Target, an excisionase from the Terrabacteria group (possibly a single domain of it): MSIFVNDTLLTREEAAAKLAVSTQRVSALCSNHLLTTYTFGSRKILISLDSVNRYKQQNSKSGRAYAPLLAFATLFMLSGCEVSWINRQQKYRIEEYLQSITPQELVNRSKNRAKTMEYWCRKSRLVGLSKHLILSAATGNMHSQFQLIKTDKIEGYVSSNNLEDLINEFHLKDKEDGVDSSIINVKLRVIEDYKVFDFIRQNVSSRITEETRATSTKSFMPIAVCAADLAESLDVRERQAGLSKLSELLTKYNLTK

Starting nanobody: QVQLQESGGGLVQAGGSLRLSCAASGGTLSIAYMGWFRQAPGKEREFVAASRRLGPDTYYADSVRGRFTISRDNAKNTVYLEMNSLKPEDTAVYYCAALENAFASVNVPGNYDFWGQGTQVTVSS

Folding the sequences together gives this model.
Amino acid sequence: MSIFVNDTLLTREEAAAKLAVSTQRVSALCSNHLLTTYTFGSRKILISLDSVNRYKQQNSKSGRAYAPLLAFATLFMLSGCEVSWINRQQKYRIEEYLQSITPQELVNRSKNRAKTMEYWCRKSRLVGLSKHLILSAATGNMHSQFQLIKTDKIEGYVSSNNLEDLINEFHLKDKEDGVDSSIINVKLRVIEDYKVFDFIRQNVSSRITEETRATSTKSFMPIAVCAADLAESLDVRERQAGLSKLSELLTKYNLTK
Amino acid sequence: QVQLQESGGGLVQAGGSLRLSCAASGGTLSIAYMGWFRQAPGKEREFVAASRRLGPDTYYADSVRGRFTISRDNAKNTVYLEMNSLKPEDTAVYYCAALENAFASVNVPGNYDFWGQGTQVTVSS
């Protein structure tokens, strides 16, 4: 009889390193059934990496989620972008945090950056709508950078100050208008604090060069913001692609520091 | 293609008021900002004011802040410039302009995609 294992298996020492605890503590977690273990014919006990990651996520002591400015600062720094709205002490703390967190912890810590709203919009209006947003991964060529199938959906960031005008201009409809979830094609990530939106807008504007303006009228969020957005998706493939990209970015960030 | 038509220019005495209008037509969904520039004889075109079309954001040159007010009527795709306390140095041709890139700087003429023909404003002393 073969043992079916869909997961990477760790030694106690490898699990201890990932949890930043002693091997004795790992043994206690295994004995209390807080980590999943497998026993093989040599009485060798191996530990599920998935269970280590789930335990770490559930038992994180990182504190409450970042306020929007710090959430965006963290994701922008991970993307290699300059961040002008935080001081040196805040920047140092974020640098330390990025050395020791998992992709899922980063998603959880940054979850309050915006409020998500879902709409249907007539396809003929989608191009016009996209020019009013700072676009995320579900849009166009950005979606393909995550090895995902391109769709006609758009996802992007907008200030709460602009939301009512966008709804009216583009005739955006939601479930209260009788729209079924299967036809939803617009996801707006609404930034409630105008000052937060304005800092991000200025950063996006500062990255527009004469060459990029000549070739595109669309603006995109930095890659780590797009990855975090994907990691919050209900679609399993999108969620895994976002988490995988965040893992890649965290590894790269820590090799260059 | 977006077309812009200005109106409301004319002659006015110093200290007076004038209201300019600019109506947009022809595919306005992707317009992010509408604004005003002006050009006096022998001078370069300068920024006056801009309004975000879909939101409350407004911008003014320092030389007109407090005297000029930009507003809009999205149902008519029209932007207005109310000019008060006019001075002889406000004499210029005023151009309406539209900008499609919501994230480009509004005070740079080269960022604007569409321009009106201009309307003359003359302020006598």
């Amino acid at each position: 009889m073969s043992i079916f294992v869909n997961d990477t298996l760790l030694t106690r020492e490898e699990a201890a390193a990932k949890l930043a605890v002693s091997t004795q503590r790992v043994s206690a977690l295994c004995s209390n059934h807080l980590l999943t273990t497998y026993t093989f014919g040599s009485r060798k006990i191996l530990i599920s990496l998935d269970s280590v990651n789930r335990y770490k996520q559930q038992n994180s002591k990182s504190g409450r989620a970042y306020a929007p400015l710090l959430a965006f600062a963290t994701l922008f720094m991970l993307s290699g972008c300059e961040v002008s709205w935080i001081n040196r002490q805040q920047k140092y703390r974020i640098e330390e945090y990025l050395q020791s967190i998992t992709p899922q912890e980063l998603v959880n810590r940054s979850k309050n950056r915006a409020k998500t709203m879902e709409y249907w919009c007539r396809k003929s209006r989608l191009v016009g709508l996209s020019k009013h947003l700072i676009l995320s991964a579900a849009t166009g060529n950005m979606h393909s950078q995550f090895q995902l199938i391109k769709t006609d959906k758009i996802e992007g960031y907008v200030s709460s100050n602009n939301l009512e005008d966008l709804i009216n201009e583009f005739h955006l409809k939601d479930k209260e208008d009788g729209v079924d979830s299967s036809i939803i094609n617009v996801k707006l990530r609404v930034i409630e604090d105008y000052k937060v939106f304005d800092f991000i807008r200025q950063n996006v504007s500062s990255r527009i060069t004469e060459e990029t303006r000549a070739t595109s009228t669309k603006s995109f969020m930095p890659i780590a913001v797009c990855a975090a957005d994907l990691a919050e998706s209900l679609d399993v493939r999108e969620r895994q692609a976002g988490l995988s990209k965040l893992s890649e970015l965290l590894t790269k960030y820590n090799l260059t520091k | 293609q977006v077309q812009l038509q200005e109106s409301g220019g004319g002659l006015v005495q110093a200290g007076g008021s004038l209201r300019l209008s600019c109506a947009a037509s022809g595919g306005t969904l992707s317009i992010a900002y509408m604004g005003w520039f002006r050009q006096a004889p022998g001078k370069e075109r300068e920024f006056v004011a801009a309004s975000r079309r879909l939101g409350p954001d407004t911008y003014y040159a320092d030389s007109v802040r407090g005297r000029f007010t930009i507003s809009r009527d999205n149902a008519k795709n029209t932007v207005y410039l109310e000019m008060n306390s006019l001075k002889p140095e406000d004499t210029a041709v005023y151009y309406c302009a539209a900008l499609e890139n919501a994230f480009a700087s509004v005070n740079v003429p080269g960022n604007y995609d569409f321009w009106g023909q201009g309307t003359q404003v003359t302020v006598s002393s």

The site was largely helical, mixing nonpolar and charged side chains. The binder's CDR1 lay beside target Lys131, His132 and Phe170. CDR2 met an acidic stretch, where binder Arg53 paired with target Glu169 and the framework's Arg72 with target Asp165. CDR3 reached a patch around target Ile134, Arg201 and Val204.

Numbering is sequential along each chain and follows no antibody scheme. All structures and binding outcomes were computed predictions, not measurements. Each mutant was built on and compared with the baseline, the best design up to that point.

## Mutant 1

Leu29Asp + Gly55Ser + Pro56Ser altered CDR1 and CDR2. Leu29 had rested against target Glu169 and Phe170, with a backbone hydrogen bond to His132. Gly55 had made a backbone hydrogen bond to target Asp165, and Pro56 had leaned on target Asn161.

The mutant ranked far worse and could not be placed reliably on the target. A carboxylate next to Glu169 was a plausible cause, though the serines may have contributed.

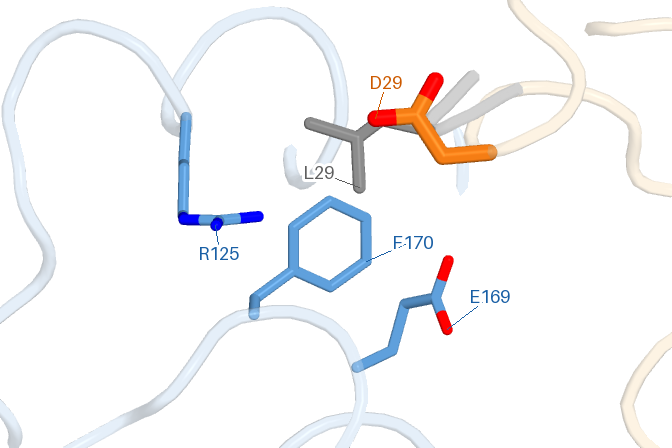
Leu29Asp near target Arg125, Glu169 and Phe170, with the old side chain gray, the new one orange and target residues blue. Dashes in these pictures mark polar contacts in a single prediction; some don't hold up in repeat predictions, and the text doesn't count them.

## Mutant 2

In Arg52His + Arg53Tyr + Phe103Tyr, the original arginines had respectively touched target Asn162 and formed the salt bridge with Glu169. Phe103 had sat among target His132, Leu133, Ile134, Arg201, Val204 and Ser219, with a backbone hydrogen bond to Ser205.

Computed binding fell sharply, and no dependable complex emerged. Losing the salt bridge and bringing a hydroxyl into a partly nonpolar patch could each have been costly.

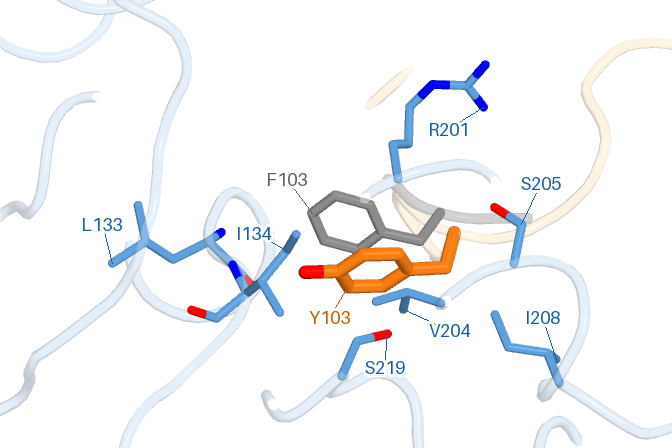
Phe103Tyr, laid onto the baseline pose, among target Leu133, Ile134, Arg201 and Val204.

## Mutant 3

Asn101Asp + Ala102Leu changed neighbors in CDR3. Asn101 had only grazed target Ile208, Ser216, Thr217 and Ser219, as Ala102 had target Lys131 and His132.

This design was predicted to bind better and became the baseline. Leu102 lay against target His132 and Arg201 and made a backbone hydrogen bond to the latter, while Asp101 held no steady contact. The leucine probably filled space that alanine had left empty, although neither mutation was tested alone. The gain came even though binder Glu100 lost its salt bridge with target Lys131, binder Phe103 lost contact with target Leu133, and binder Asp57 came close to the like-charged target Asp198.

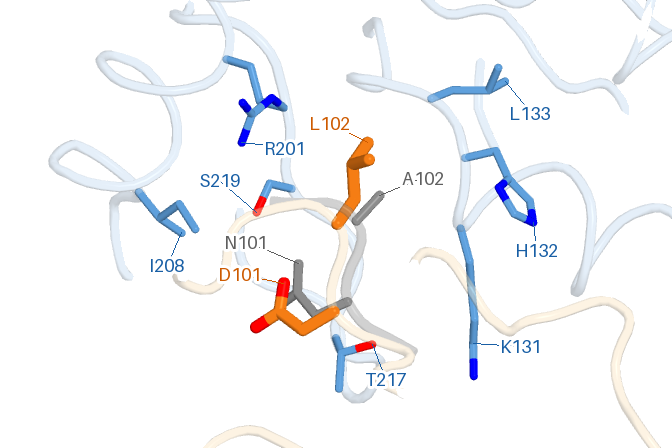
Asn101Asp + Ala102Leu with target His132, Arg201, Ile208 and Ser219.

## Mutant 4

Tyr33Arg + Glu100Lys replaced residues that had lightly brushed target Arg201 and Lys131, respectively.

The modelled interaction became much weaker, with no trustworthy placement. Each mutation put a positive charge near a positive target residue, so repulsion was a likely explanation.

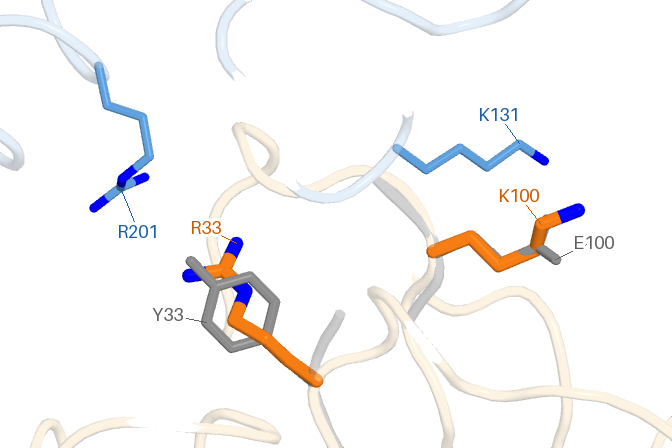
Tyr33Arg + Glu100Lys, superposed on the baseline pose, near target Lys131 and Arg201.

## Mutant 5

Ser30Arg + Ala32Val + Asp57Thr involved CDR1 and CDR2. Ser30 had contacted target Lys131, Ala32 had skimmed target His132, and Asp57 had been close to target Asp198.

The combination ranked far better and was carried forward as the baseline. Val32 nestled against target Lys131 and His132, Arg30 lay along Lys131 despite their shared charge, and Thr57 just reached target Asn161. Binder Leu29 gained contact with target Arg125, while binder Arg52 lost a hydrogen bond to target Asn162 and binder Leu102 parted from His132. Closer packing by valine and relief of the repulsion between aspartates were both reasonable explanations, but this mutant could not separate them.

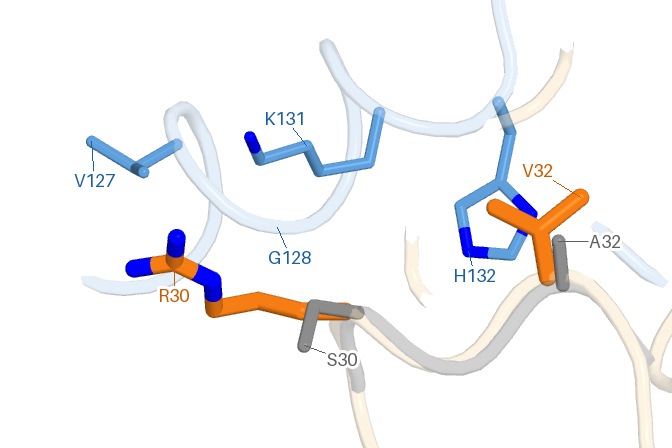
Ser30Arg + Ala32Val beside target Val127, Gly128, Lys131 and His132.

## Mutant 6

Leu29Gly + Phe103Tyr changed two hydrophobic residues. Leu29 had lain against target Arg125, Glu169 and Phe170, and Phe103 against target Ile134, Arg201, Val204, Ser205, Ile208 and Ser219.

The pair was predicted to diminish binding greatly, and the binder's position was uncertain. Glycine removed the side chain that had supplied the packing at position 29, and the tyrosine hydroxyl may have fitted poorly.

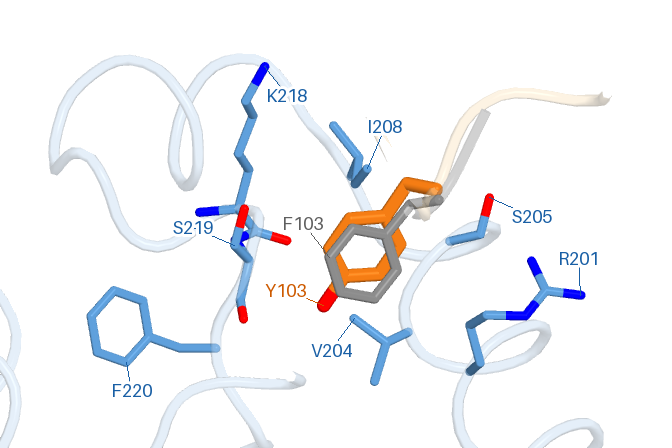
Phe103Tyr, overlaid on the baseline pose, with target Arg201, Val204, Ile208 and Ser219.

## Mutant 7

Before Arg30Asp + Arg52Gln + Leu54Asp, Arg30 had flanked target Lys131, and Arg52 had made only faint contact with target His132, Asn162 and Phe197. Leu54 had been tucked among target His132, Asp165, Leu166 and Glu169, with a backbone hydrogen bond to Asn162.

Predicted binding was far worse, and no clear binding mode remained. Asp54 was a natural suspect, since it traded nonpolar packing for a negative charge between two acidic target residues.

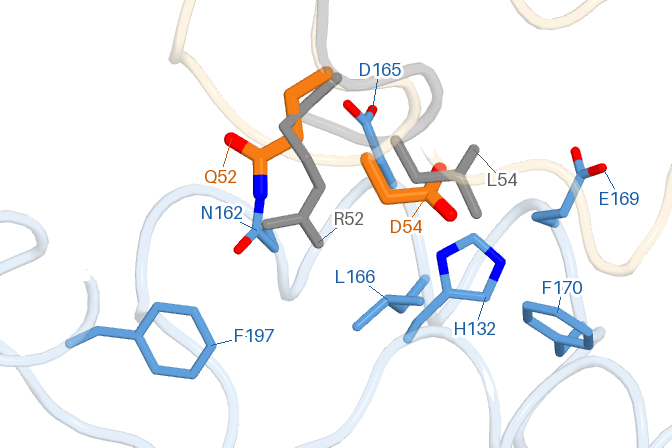
Arg52Gln + Leu54Asp, laid onto the baseline pose, near target Asn162, Asp165, Leu166 and Glu169.

## Mutant 8

Val32Ala + Pro56Ser restored the original alanine in CDR1 and replaced the CDR2 proline. Val32 had pressed against target Lys131 and His132, and Pro56 against target Asn161.

Computed binding went down steeply, although the complex could still be modelled. Ala32 scarcely reached His132. Binder Leu29 lost target Arg125, and binder Phe103 lost both its packing and its backbone hydrogen bond with target Ser205. New hydrogen bonds, from binder Ser56 and Thr57 to target Asn161 and from binder Tyr33 to target Arg201, did not compensate. This suggested that valine's bulk, proline's rigidity or both mattered more than added polar contacts, which must compete with water.

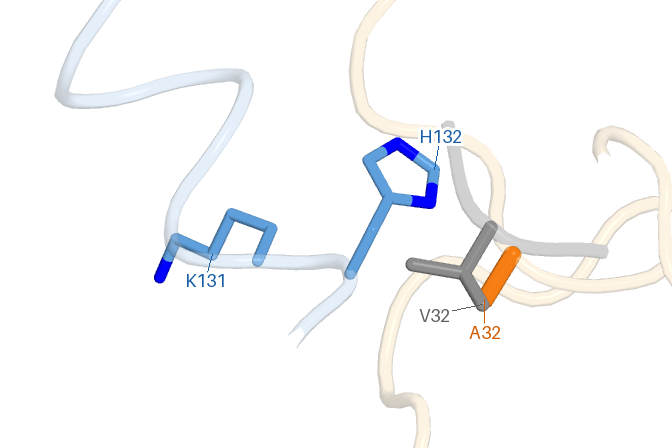
Val32Ala beside target Lys131 and His132.

## Mutant 9

Leu54Tyr + Gly55Pro altered the leucine seated by target His132 and Leu166 and the glycine hydrogen-bonded to target Asp165.

This mutant ranked far below the baseline and yielded no reliable geometry. Tyrosine may have been too large, while proline, which restricts the backbone and lacks an amide hydrogen, may have distorted the loop.

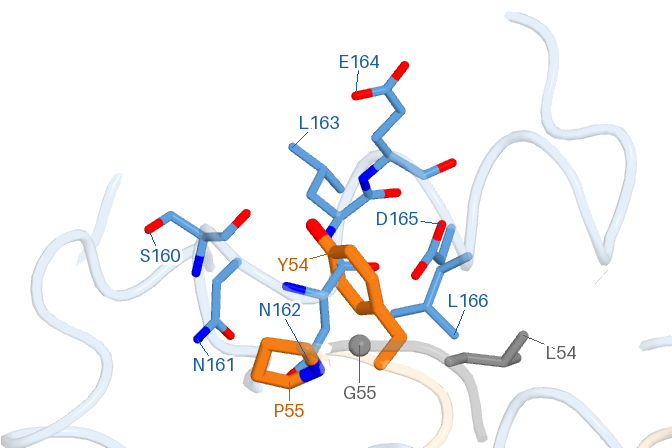
Leu54Tyr + Gly55Pro, superposed on the baseline pose, along target Asn161, Asn162, Asp165 and Leu166.

## Mutant 10

Arg52Glu + Leu54Gln + Leu102Asp spanned CDR2 and CDR3. Arg52 had been loosely engaged, Leu54 had lain against the target's acidic helix, and Leu102 had contacted target Leu133 and Arg201.

The modelled interaction weakened severely, leaving the contacts unresolved. Although Asp102 could in principle have paired with Arg201, the loss of both leucines' nonpolar surface probably outweighed any attraction.

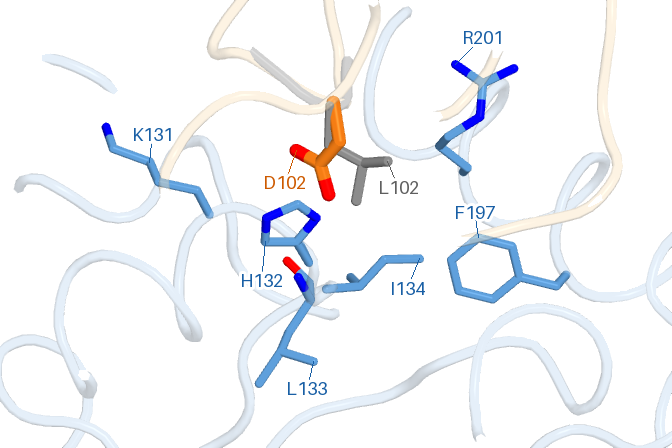
Leu102Asp, overlaid on the baseline pose, near target Leu133, Phe197 and Arg201.

## Mutant 11

With Arg52Lys + Pro56Arg + Phe103Leu, the residues replaced were the arginine grazing target Asn162, the proline on target Asn161 and the phenylalanine against target Ile134, Val204 and Ile208.

The design was predicted to bind far worse and found no convincing orientation. Leucine remained hydrophobic but may not have matched the ring's broad surface, and removing proline may have loosened CDR2.

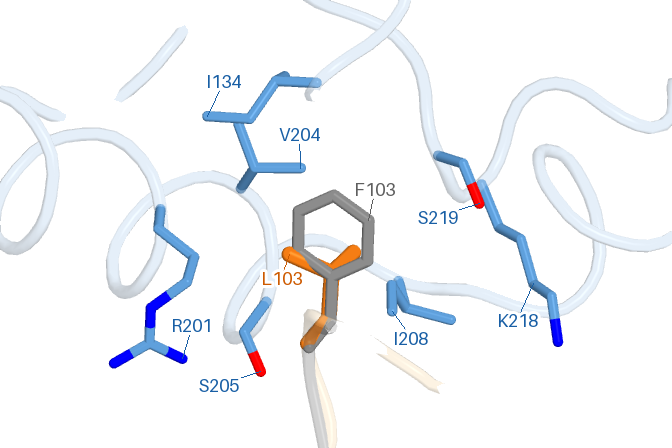
Phe103Leu, laid onto the baseline pose, among target Ile134, Arg201, Val204 and Ile208.

## Mutant 12

Val32Ala + Arg52Ser + Gly55Ser affected the valine against target Lys131 and His132, the arginine near target Asn162 and the glycine bonded to target Asp165.

A large drop in computed binding followed, without a credible complex. Val32Ala and Gly55Ser had each appeared in an earlier unfavorable combination, consistent with a need for packing at position 32 and for glycine's backbone freedom at position 55.

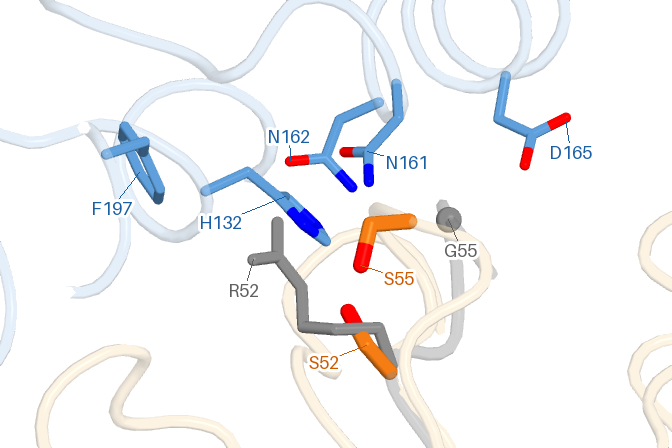
Arg52Ser + Gly55Ser, superposed on the baseline pose, with target His132, Asn162 and Asp165.

## Mutant 13

Val32His + Arg53His put imidazole rings in place of the valine touching target Lys131 and His132 and the arginine paired with target Glu169.

It ranked much worse, and its placement was doubtful. Histidine, shorter than arginine and mostly neutral, was unlikely to sustain the salt bridge, and it may have crowded position 32.

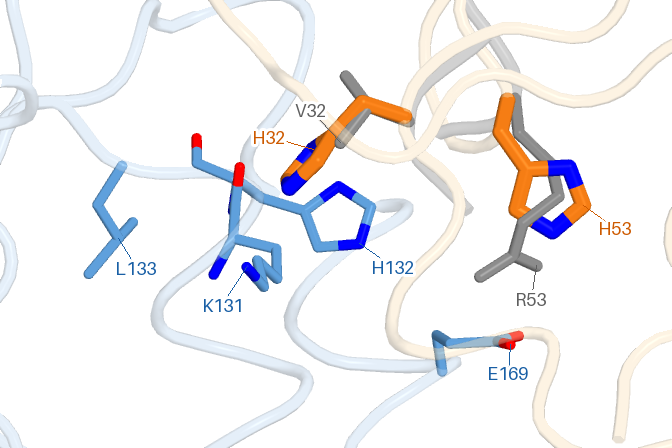
Val32His + Arg53His, overlaid on the baseline pose, near target Lys131, His132 and Glu169.

## Mutant 14

Pro56Gly + Leu102Phe exchanged the proline resting on target Asn161 and the leucine adjoining target Leu133 and Arg201.

Together they were predicted to diminish binding substantially, and no contacts could be assigned with confidence. A more flexible CDR2 or an awkward fit for the rigid phenyl ring could have been responsible.

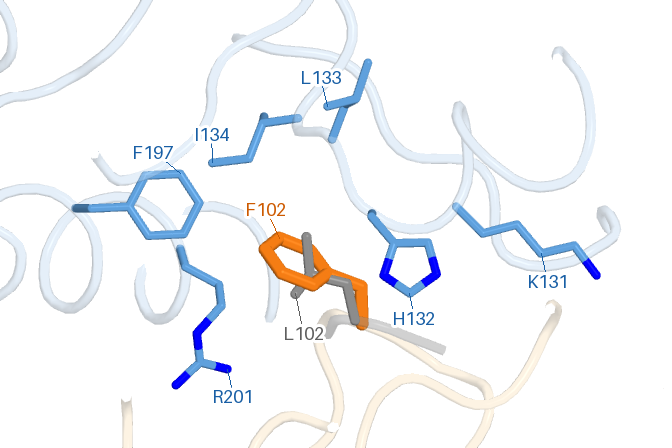
Leu102Phe with target His132, Leu133, Phe197 and Arg201.

## Mutant 15

Gly55Lys + Phe103Tyr changed the glycine bonded to target Asp165 and the ring lying against target Ile134 and Val204.

The modelled interaction was far weaker, with no well-defined arrangement. Lysine might have complemented the nearby acids, but every replacement of Gly55 had accompanied a large loss, hinting at a backbone constraint. Phe103Tyr had likewise appeared only in poorly ranked mutants, so neither mutation could be singled out.

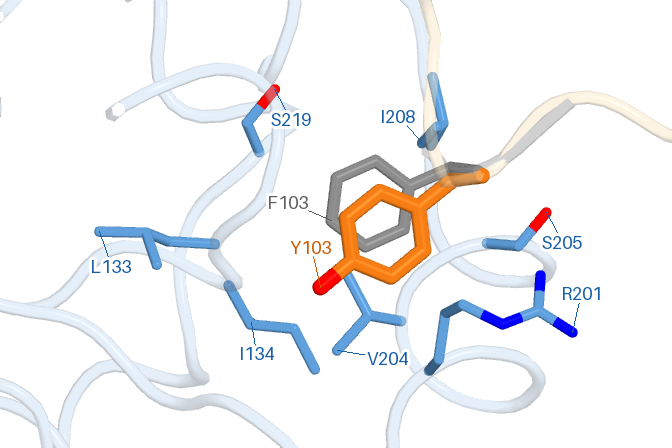
Phe103Tyr, laid onto the baseline pose, beside target Ile134, Val204, Ser205 and Ile208.

## Mutant 16

Leu54Gln + Pro56Thr + Leu102Trp replaced residues that had contacted, in turn, the target surface around Leu166, target Asn161, and target Leu133 and Arg201.

Computed binding declined heavily, and the binder could not be positioned with any certainty. Glutamine may have been too polar, threonine too flexible or tryptophan too bulky, but there were no contacts to distinguish these possibilities.

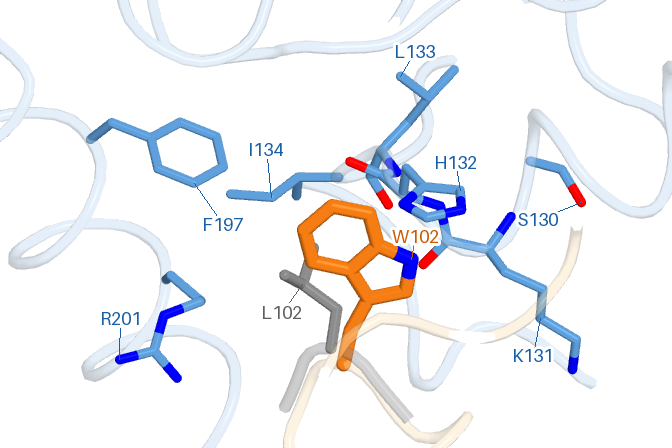
Leu102Trp, superposed on the baseline pose, near target His132, Leu133, Phe197 and Arg201.

## The resulting design and the target's preferences

The best design was mutant 5, which carried Ser30Arg + Ala32Val + Asp57Thr + Asn101Asp + Ala102Leu. It ranked far better than the starting nanobody, and its interface was predicted with confidence.

Its sequence: QVQLQESGGGLVQAGGSLRLSCAASGGTLRIVYMGWFRQAPGKEREFVAASRRLGPTTYYADSVRGRFTISRDNAKNTVYLEMNSLKPEDTAVYYCAALEDLFASVNVPGNYDFWGQGTQVTVSS

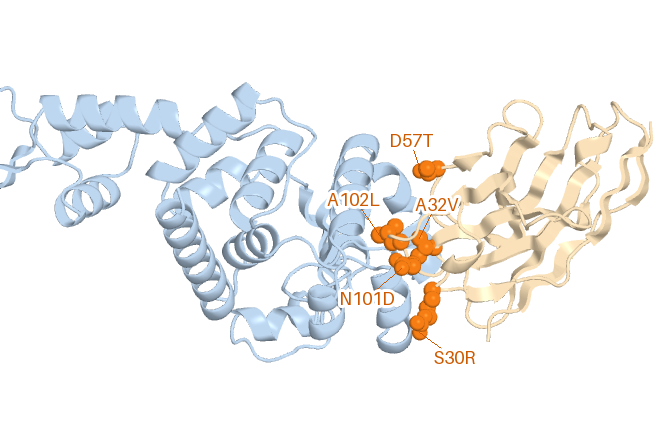
The whole final complex, with the target pale blue, the binder pale orange and side chains that differ from the start as orange spheres.

The predictions favored nonpolar side chains of well-matched size in all three binder loops. In CDR1, these were leucine at 29 against target Phe170 and valine at 32 against target Lys131 and His132. CDR2 did best with leucine at 54 beside target Leu166, followed by glycine and proline. CDR3 did best with leucine at 102 against target Leu133 and Arg201, and phenylalanine at 103 among target Ile134, Val204 and Ile208. Backbone hydrogen bonds accompanied this packing, as did salt bridges from binder Arg53 and the unvaried Arg72 to target Glu169 and Asp165.

Because mutations always came in groups, each positional preference remained an inference. Overall, the predictions favored keeping acidic binder side chains away from target Asp165, Glu169 and Asp198, and avoiding positive charges at binder positions 33 and 100. They also disfavored designs that disturbed the Gly55 and Pro56 pair, or that made the principal nonpolar side chains smaller, bulkier or more polar.